A minibinder against a Planctomycetota FHA domain-containing protein

Target sequence: MRLTIKRGGKLINELRFSRGPIYIGRQIGSQVFLPDRSVSRQHTVIYTTTEGKWVVEDLDSANKTYLNDGTVHKAEIKDGDVIKISDFVIEVHIDESDKHDSAVSLEDTLHATLHEPQIVIRHLDSADAPVIKMPAKRGRDFSRAAAAVCKSKDLKELAAVLTDLLLPQFKAFCVWVALRQGPIDELEVLKGRKINGESVELEELQLKSRIEEVLNNRYYLLVPRLPMQTEGRKIQSAIIAPIMCEKECFGVLYADNSPDHEHYGPGDLDYLILISLMAGAFIKNL

Starting binder, 90 residues: RLREEFEREMEEIFRQAYEEFDKALKEAEKSDGDDDDDDDDDDDDGDDDDVEISSEVWRKLLKVFLKAVKKIKKVRKKYKREERREKRRR

Predicted structure:
Amino acid sequence: MRLTIKRGGKLINELRFSRGPIYIGRQIGSQVFLPDRSVSRQHTVIYTTTEGKWVVEDLDSANKTYLNDGTVHKAEIKDGDVIKISDFVIEVHIDESDKHDSAVSLEDTLHATLHEPQIVIRHLDSADAPVIKMPAKRGRDFSRAAAAVCKSKDLKELAAVLTDLLLPQFKAFCVWVALRQGPIDELEVLKGRKINGESVELEELQLKSRIEEVLNNRYYLLVPRLPMQTEGRKIQSAIIAPIMCEKECFGVLYADNSPDHEHYGPGDLDYLILISLMAGAFIKNL
Amino acid sequence: RLREEFEREMEEIFRQAYEEFDKALKEAEKSDGDDDDDDDDDDDDGDDDDVEISSEVWRKLLKVFLKAVKKIKKVRKKYKREERREKRRR
């Protein structure tokens, strides 16, 4: 299931879930976080039934949940439905390919998504700069990043600078950067580095297909929790950003981290967005 | 020495840009500093110390950044010309 979240007609977020429960509310721990006083802390939940159907249920919210302009307590939702909570508009997209294991029990579904979405996709409207919430702790980091980026002479130096700043600032296990001079050019400079100093190629990255997807589709991606692995986990979360200036894409930034650190969250993605926008502006002005 | 003069000019540009950038970020923090947020319930959400980067704040930051980029280009071009002149005298 894909949820497209809009406010005032403008895209705020896009979230993808393979299963529920998807808690919607003002509480920071919600899977769909709507930070507005008109939204209850636990406002709405979306979950799958034992029959594999998606259901929306209002959690006795103060301002209620609307499904296709009608109030709802509990109802099945389908592809193309619209959920309204306060002035947030949530468009529902259900792909038939997402239903291959629809016979999963509700209990198993609840465990899988209790805390985090599998993927967080953000879209930025170039006509309106989106509200980016940079953690207050990032102020000095961002100033240092800006100073380092503006020192770069060319794309090769910029790639080196970006890898050098992303590793410590995100406490990353691995970073990978790809740059091009023009928005329709082939990628010209590729640079990847692990925390231990070793080089890394795109083919070595577990999330290679996600990096390519970001570059082609120009959205911002948070992977807050990688699925359980049969072998020891190397990475636990990742953030990926296209390098944008207005509507033009000049490359991509990637960072992941190890289980020794806290999962990346929305604030980490927002900070990476700021770095990516700055890098895009720099490249366009080279 | 020519290289030392170039590096000193570059350092001054970086210092000025850093100060202007940091000032703009601190002004953005002050603008958001009164979200004491009388949330309607208990405020167990207690990690909302983020700084909102509005389009206006971003435009200010970008303007400072691009101004520094232009200055650096100018100084590099100046240094390259002076370096060529010094080589011809040899």
């Amino acid at each position: 299931m894909r949820l497209t979240i809009k406010r005032g007609g403008k895209l705020i977020n896009e979230l993808r879930f393979s299963r529920g429960p998807i808690y919607i509310g003002r509480q920071i721990g919600s899977q769909v976080f709507l930070p507005d006083r008109s939204v209850s802390r636990q406002h709405t939940v979306i979950y799958t039934t034992t029959e594999g159907k998606w259901v929306v249920e209002d959690l006795d919210s103060a301002n209620k949940t609307y499904l296709n302009d009608g109030t709802v307590h509990k109802a099945e939702i389908k592809d193309g439905d619209v959920i309204k909570i306060s002035d947030f508009v949530i468009e529902v997209h259900i792909d038939e390919s997402d239903k291959h294991d629809s016979a999963v029990s509700l209990e198993d579904t609840l465990h899988a998504t209790l805390h985090e979405p599998q993927i967080v996709i953000r879209h930025l409207d170039s006509a309106d700069a989106p509200v980016i919430k940079m953690p207050a702790k990032r102020g000095r980091d961002f100033s240092r990043a800006a100073a380092a980026v503006c020192k770069s002479k060319d794309l090769k130096e910029l790639a080196a600078v970006l890898t050098d700043l992303l590793l410590p600032q995100f406490k990353a296990f691995c970073v990978w950067v790809a740059l091009r001079q023009g928005p329709i050019d082939e990628l010209e400079v590729l640079k990847g580095r692990k925390i231990n100093g070793e080089s890394v190629e795109l083919e070595e990255l577990q999330l290679k297909s996600r990096i390519e997807e970001v570059l082609n589709n120009r959205y911002y991606l948070l992977v807050p929790r990688l699925p359980m692995q049969t072998e020891g986990r190397k990475i636990q979360s990742a953030i990926i950003a296209p390098i944008m200036c207005e509507k033009e894409c000049f490359g991509v930034l990637y960072a992941d981290n190890s289980p020794d650190h806290e999962h990346y969250g929305p604030g980490d993605l927002d900070y990476l967005i700021l770095i990516s926008l700055m890098a895009g502006a720099f490249i366009k002005n080279l | 020495r020519l290289r030392e003069e170039f590096e000193r000019e570059m350092e001054e540009i970086f210092r000025q840009a850093y100060e202007e950038f940091d000032k703009a970020l601190k002004e953005a923090e002050k603008s958001d500093g009164d979200d004491d947020d009388d949330d309607d319930d208990d405020d167990d959400d207690g990690d909302d110390d983020d700084v909102e980067i509005s389009s206006e704040v971003w435009r200010k930051l970008l303007k400072v950044f691009l101004k520094a980029v232009k200055k650096i280009k100018k100084v590099r071009k100046k240094y390259k010309r002076e370096e060529r002149r010094e080589k011809r005298r040899r």

The site was largely helical, formed by target residues A136 to K151 and L274 to N285, with an exposed strand at I132 to P135 alongside. The starting binder laid its first helix along target G139 to K151 and its second across a mostly nonpolar surface that included target C150, M278 and F282. Between the two helices came an acidic loop and a short strand, which paired with the target strand through backbone hydrogen bonds. All structures and binding effects described here were predicted by computer, and none was measured.

In the first step, the binder replacement S54→T scored above the starting design. Position 54 lay in the loop between the binder's strand and second helix. Serine had made no stable contact with the target, whereas threonine grazed target V131. So faint a contact explained little, although the branched side chain may also have steadied the junction. This design became the current lead.

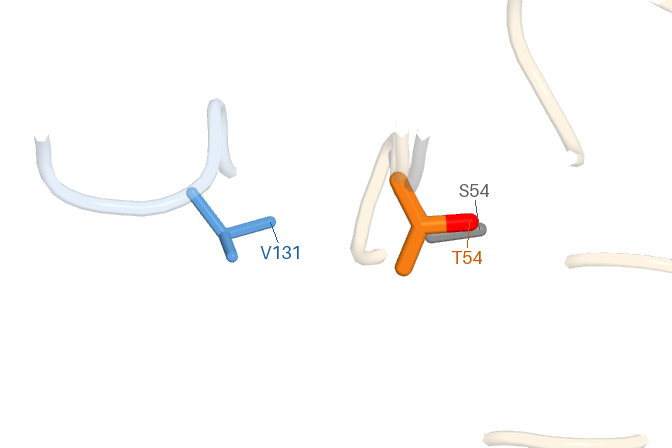
Binder S54→T beside target V131, with the old side chain in gray, the new one in orange and target residues in blue. Dashes in these pictures mark polar contacts in a single prediction; a bond that most other predictions lack is treated as absent in the text.

Next came R76→E in the second helix, which scored below the current lead. Arginine had hydrogen-bonded to the backbone of target K151 and S152 and rested against K153. Glutamate only brushed K153. An acid might seem a natural partner for two lysines, but exposed backbone carbonyls at the end of a helix call for a hydrogen-bond donor, and losing that donor was the likely cost. R76 stayed.

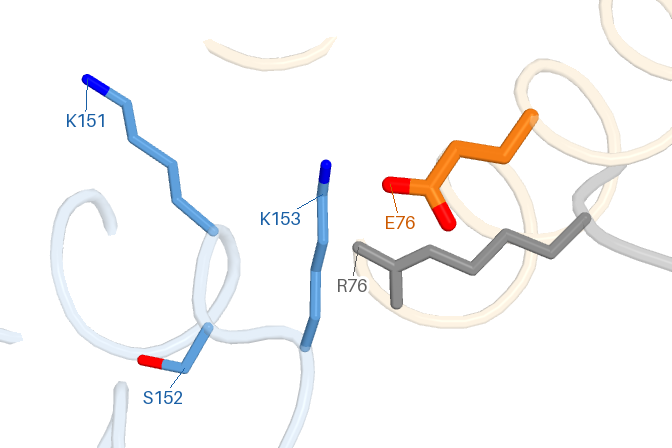
Binder R76→E with target K151, S152 and K153.

The pair L25→T and L62→Q scored far below the current lead. In the first helix, L25 had fitted against target M134, G139 and F142, while the shorter threonine made only glancing contact with G139, F142 and S143. In the second helix, position 62 just reached target A281 as either residue. The contacts pointed to lost nonpolar packing at 25, but a polar residue at 62 could also have unsettled the binder itself. Neither replacement was kept.

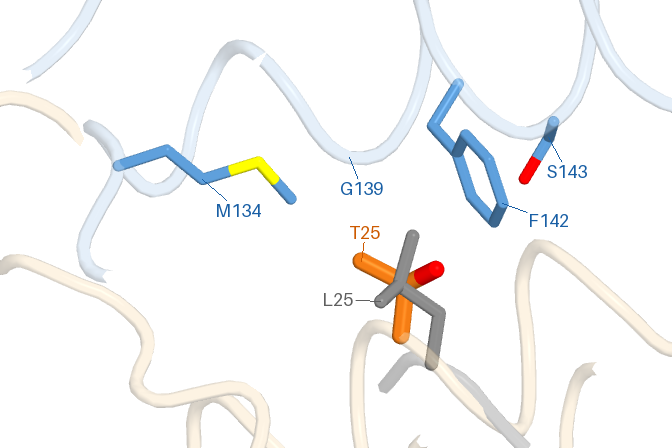
Binder L25→T with target M134, G139, F142 and S143.

With F14→E and D50→H, the design scored above the current lead. F14, in the first helix, had lain against target C150 and K151. Glutamate lay against A147 and K151 and formed a salt bridge with the lysine, a sensible match for this charged edge of the site. On the binder strand, D50 had touched only target K133, whereas histidine spread its ring over K133, M134 and P135. Binder A68 also gained contact with target C150, I72 with K151, and D38 formed a salt bridge with R37. Either replacement could have supplied the gain, and both were carried into the new current lead.

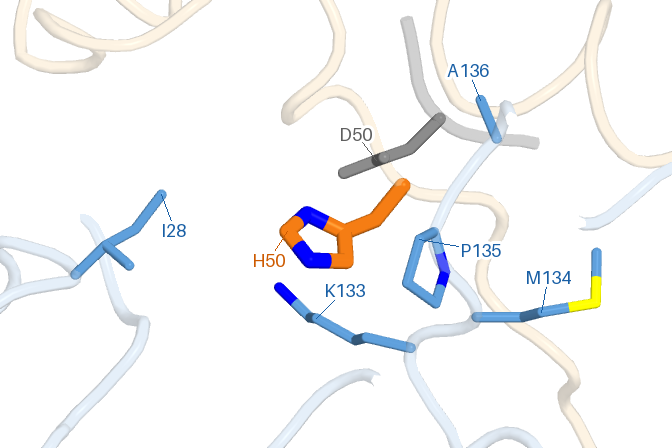
Binder D50→H with target I28, K133, M134, P135 and A136.

Combining I53→Y with I72→M gave a design that scored far below the current lead. I53 had hydrogen-bonded to target I132, backbone to backbone, and packed against I132 and L274. With tyrosine there, the binder shifted and the strand pairing slipped: position 53 now paired with target M134, and binder V51 with A136. In the second helix, M72 kept the isoleucine's contact with target C150 but lost K151. A ring too bulky for the space beside I132 was a plausible cause, though methionine's share was unknown. Both were discarded.

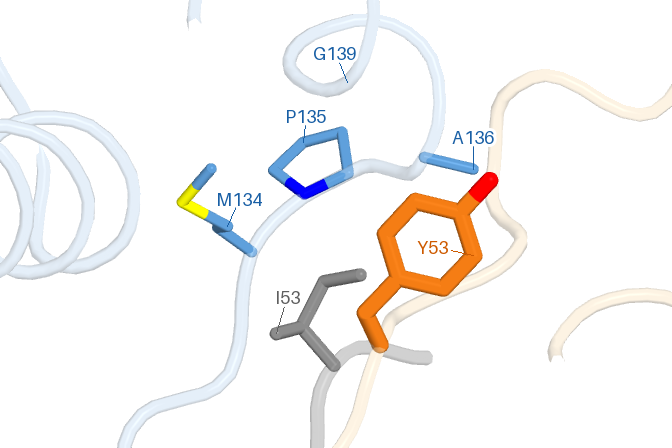
Binder I53→Y with target M134, P135, A136 and G139, the old binder overlaid on the new pose.

The step that made G33→L and F65→Q scored level with the current lead. Position 33, in the first helix, had no lasting target contact in either form. F65 had occupied the middle of the second helix's footprint, against target A146, V149, C150, M278 and F282. Glutamine kept the last three and added a hydrogen bond to the M278 backbone, while binder F21 picked up target A147 and C150. These new contacts, or leucine's greater preference for helices, may have offset the lost ring. The current lead was unchanged.

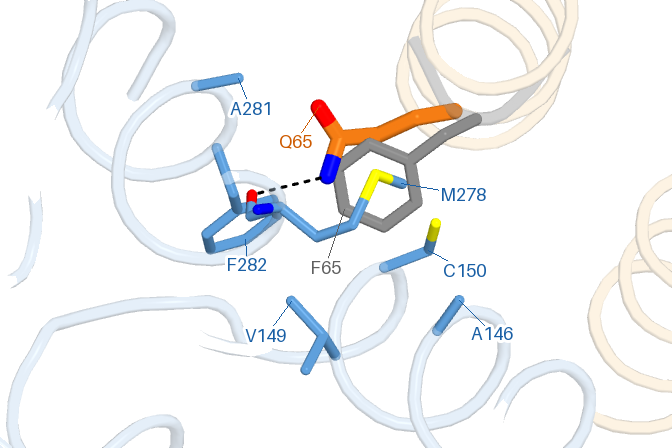
Binder F65→Q with target A146, V149, C150, M278, A281 and F282.

F21→T together with I72→E also scored about even with the current lead. In the first helix, F21 had reached target F142, S143, A146 and M278, and threonine held only the first two. Glutamate at 72 gave up target C150 but stayed against K151, whose positive charge may have made it tolerable. Binder M10 and A17 gained contacts with target K151 and A147, respectively. Two large nonpolar side chains had gone at no apparent net cost, but with no gain the pair was set aside.

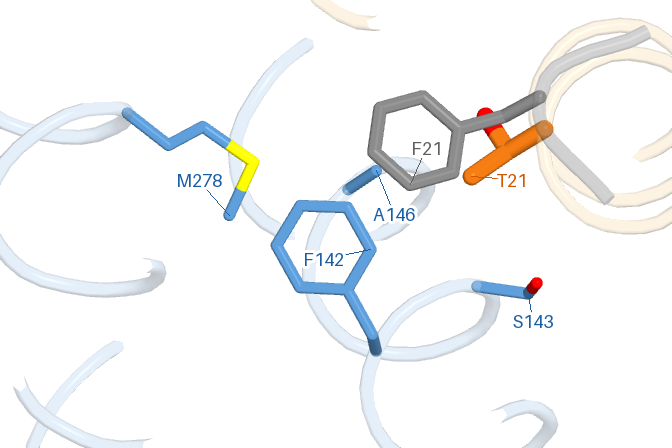
Binder F21→T with target F142, S143, A146 and M278.

M10→L scored neither above nor below the current lead. Neither side chain at this first-helix position held a contact with the target, so exchanging one nonpolar, helix-friendly residue for another probably left the interface alone. M10 remained.

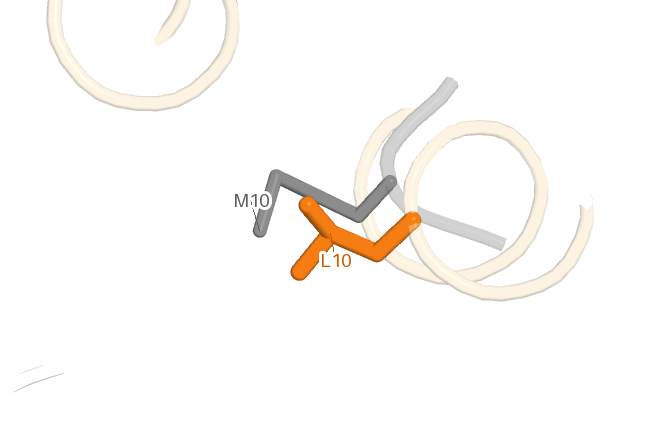
Binder M10→L, with no target residue near enough to be drawn.

On its own, L61→T scored below the current lead. This second-helix leucine had only skimmed target F142, and threonine lost even that. Nearby, binder F21 lost target M278, while W58 gained F142 and L66 gained A281. The direct loss seemed too small to explain the result. Leucine may have been supporting the helix and positioning its neighbors, a job less suited to a small, polar residue branched close to the backbone. L61 was retained.

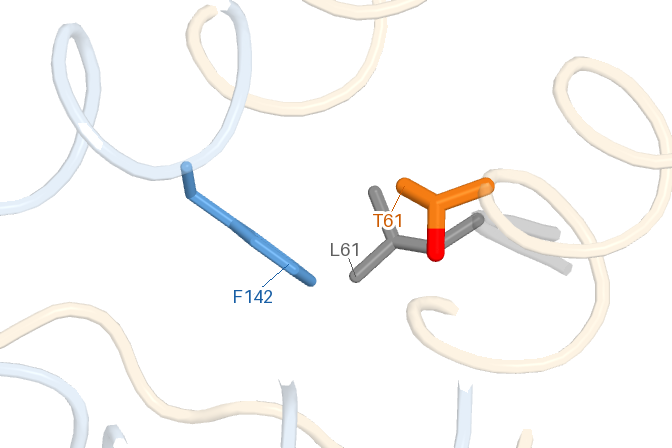
Binder L61→T with target F142.

The strand replacement V51→I scored on a par with the current lead. Both residues made a backbone hydrogen bond with target M134 and packed against M134 and A136. Both are nonpolar and well suited to strands, and the extra carbon found no new partner. Valine stayed.

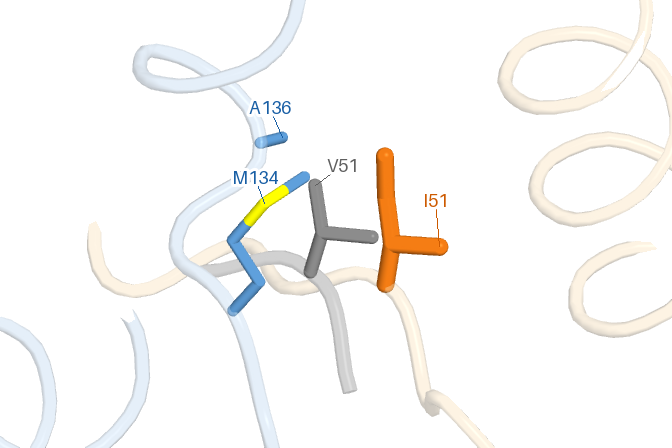
Binder V51→I with target M134 and A136.

A design carrying F21→V scored much the same as the current lead. Valine still met target F142, S143 and A146 but fell short of M278, and binder L61 settled more closely against F142. In agreement with the earlier threonine variant, this suggested that the aromatic ring at 21 was dispensable. The replacement brought no gain and was not adopted.

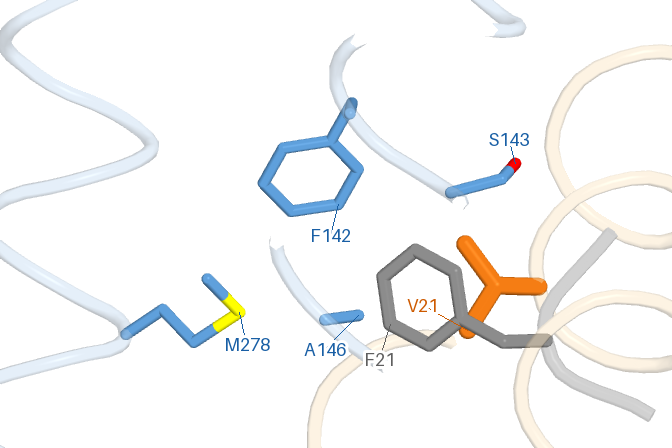
Binder F21→V with target F142, S143, A146 and M278.

When L61→P and K73→W were introduced into the second helix, the design scored far below the current lead. L61 had lightly touched target F142, and K73 had hydrogen-bonded to the backbone of N285 while lying against L286. The variant could not be placed reliably on the target, so its contacts were unknown. Proline tends to break a helix, and tryptophan lacks lysine's flexible, charged tip. Either could have done the damage, and both were dropped.

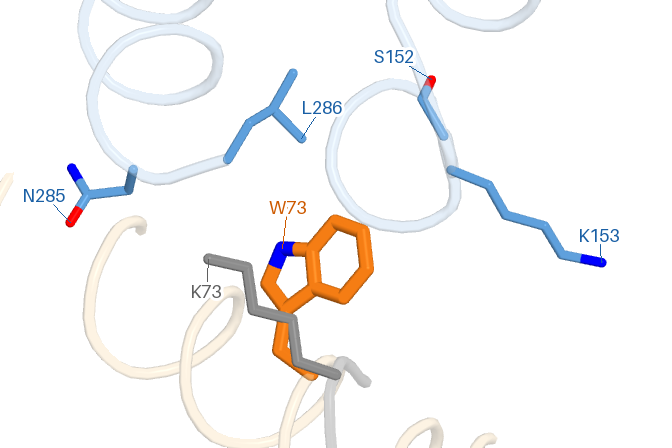
Binder K73→W with target S152, K153, N285 and L286.

The step pairing T54→E with L61→W scored below the current lead. Neither residue at loop position 54 had a persistent target contact in this comparison. Tryptophan reached much further than leucine, covering target F142, A146 and M278, but binder F21 lost F142 and M278, and D22 lost its hydrogen bond to S143. The large ring seemed to take over a neighbor's space, although removing the earlier beneficial threonine could also have accounted for the drop. The current lead stood.

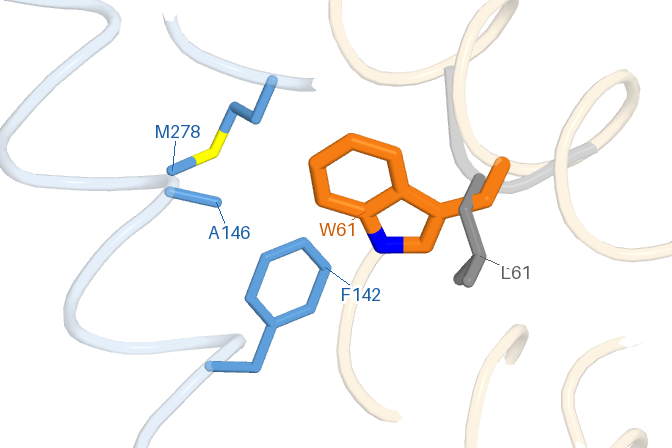
Binder L61→W with target F142, A146 and M278.

Y18→H with A68→I scored below the current lead. In the first helix, Y18 had rested on target S143 and R144, whereas histidine rested on R144 and A147. Position 68, in the second helix, touched target C150 as either residue. Binder E14 lost target A147 and F21 lost F142, hinting that the first helix sat differently. The smaller ring at 18 or added bulk at 68 might have been responsible, and neither was carried forward.

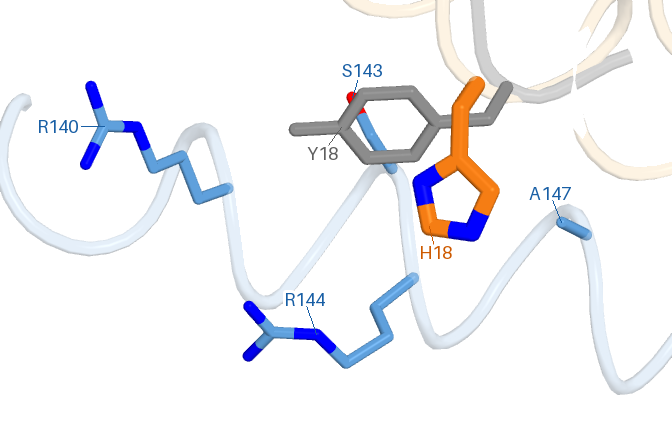
Binder Y18→H with target R140, S143, R144 and A147.

In the acidic loop, D39→E scored essentially level with the current lead. The charge was conserved, and neither side chain engaged the target consistently. Binder D43 came against target R41, with no evident benefit. D39 was left in place.

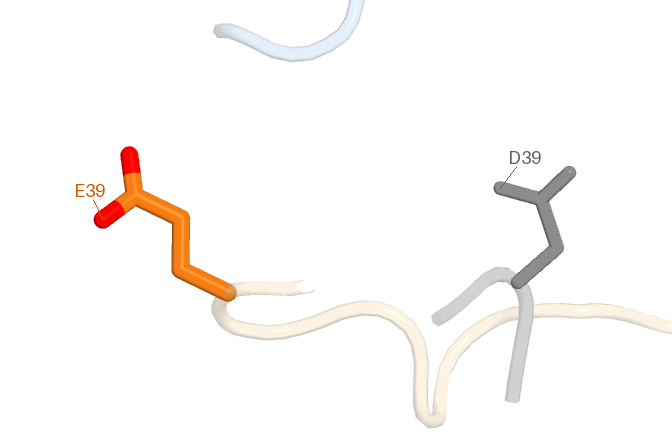
Binder D39→E, with the old binder overlaid on the new pose and no target residue close enough to show.

D43→S, in the same loop, scored no differently from the current lead to any clear degree. Aspartate had brushed target R41 and serine did not. The salt bridge from binder D38 to target R37 also disappeared, as it had in several other neutral steps, suggesting that it contributed little. The replacement was not kept.

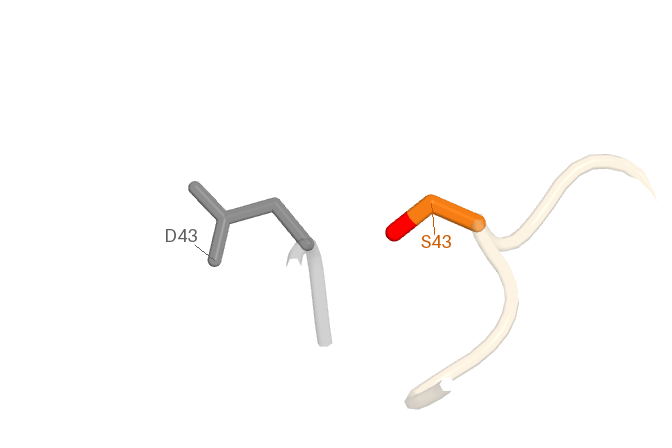
Binder D43→S, with no target residue within drawing range.

The best design overall carried S54→T, F14→E and D50→H. It scored far above the starting binder, and its interface was predicted with confidence.

Final binder: RLREEFEREMEEIERQAYEEFDKALKEAEKSDGDDDDDDDDDDDDGDDDHVEITSEVWRKLLKVFLKAVKKIKKVRKKYKREERREKRRR

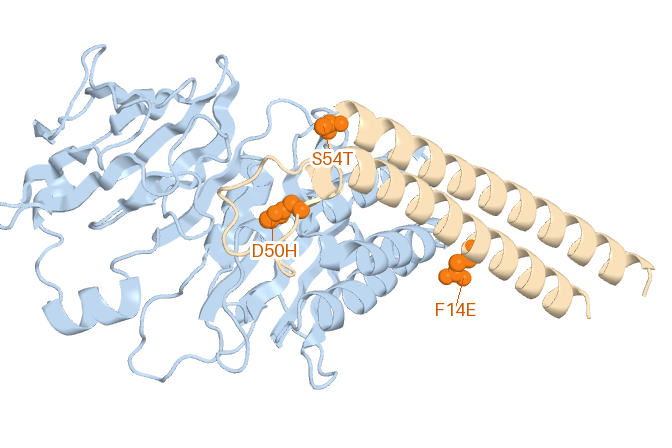
The whole final complex, with the target in pale blue, the binder in pale orange and side chains that differ from the start as orange spheres.

For this target, the predictions favored a short binder strand paired with target I132 to A136, flanked by two well-seated helices. The strand suited compact, branched nonpolar residues: valine or isoleucine at binder 51, and isoleucine at 53 against target I132 and L274. Threonine was preferred to serine at 54. Histidine at 50, over target K133 to P135, and glutamate at 14, facing K151, were favored as a pair.

On the helices, the predictions favored leucine at binder 61 and a long hydrogen-bond donor, arginine, at 76 for the backbone near target K151. Evidence for keeping binder L25 against target M134 and F142, Y18 against S143 and R144, a small A68, and K73 at N285 came only from paired replacements. Binder W58 and V69 covered nonpolar surface around target M278 and F282 but were never varied. Binder 21 accepted smaller side chains, 65 and 72 accepted polar ones in the combinations tried, and the replacements at 10, 39 and 43 made little difference.

The predictions argued against an acid at binder 76 and threonine at 61. With less certainty, they also disfavored a bulky ring at 53, a short polar residue at 25, and proline or tryptophan at 61. More contacts at one position did not guarantee better predicted binding.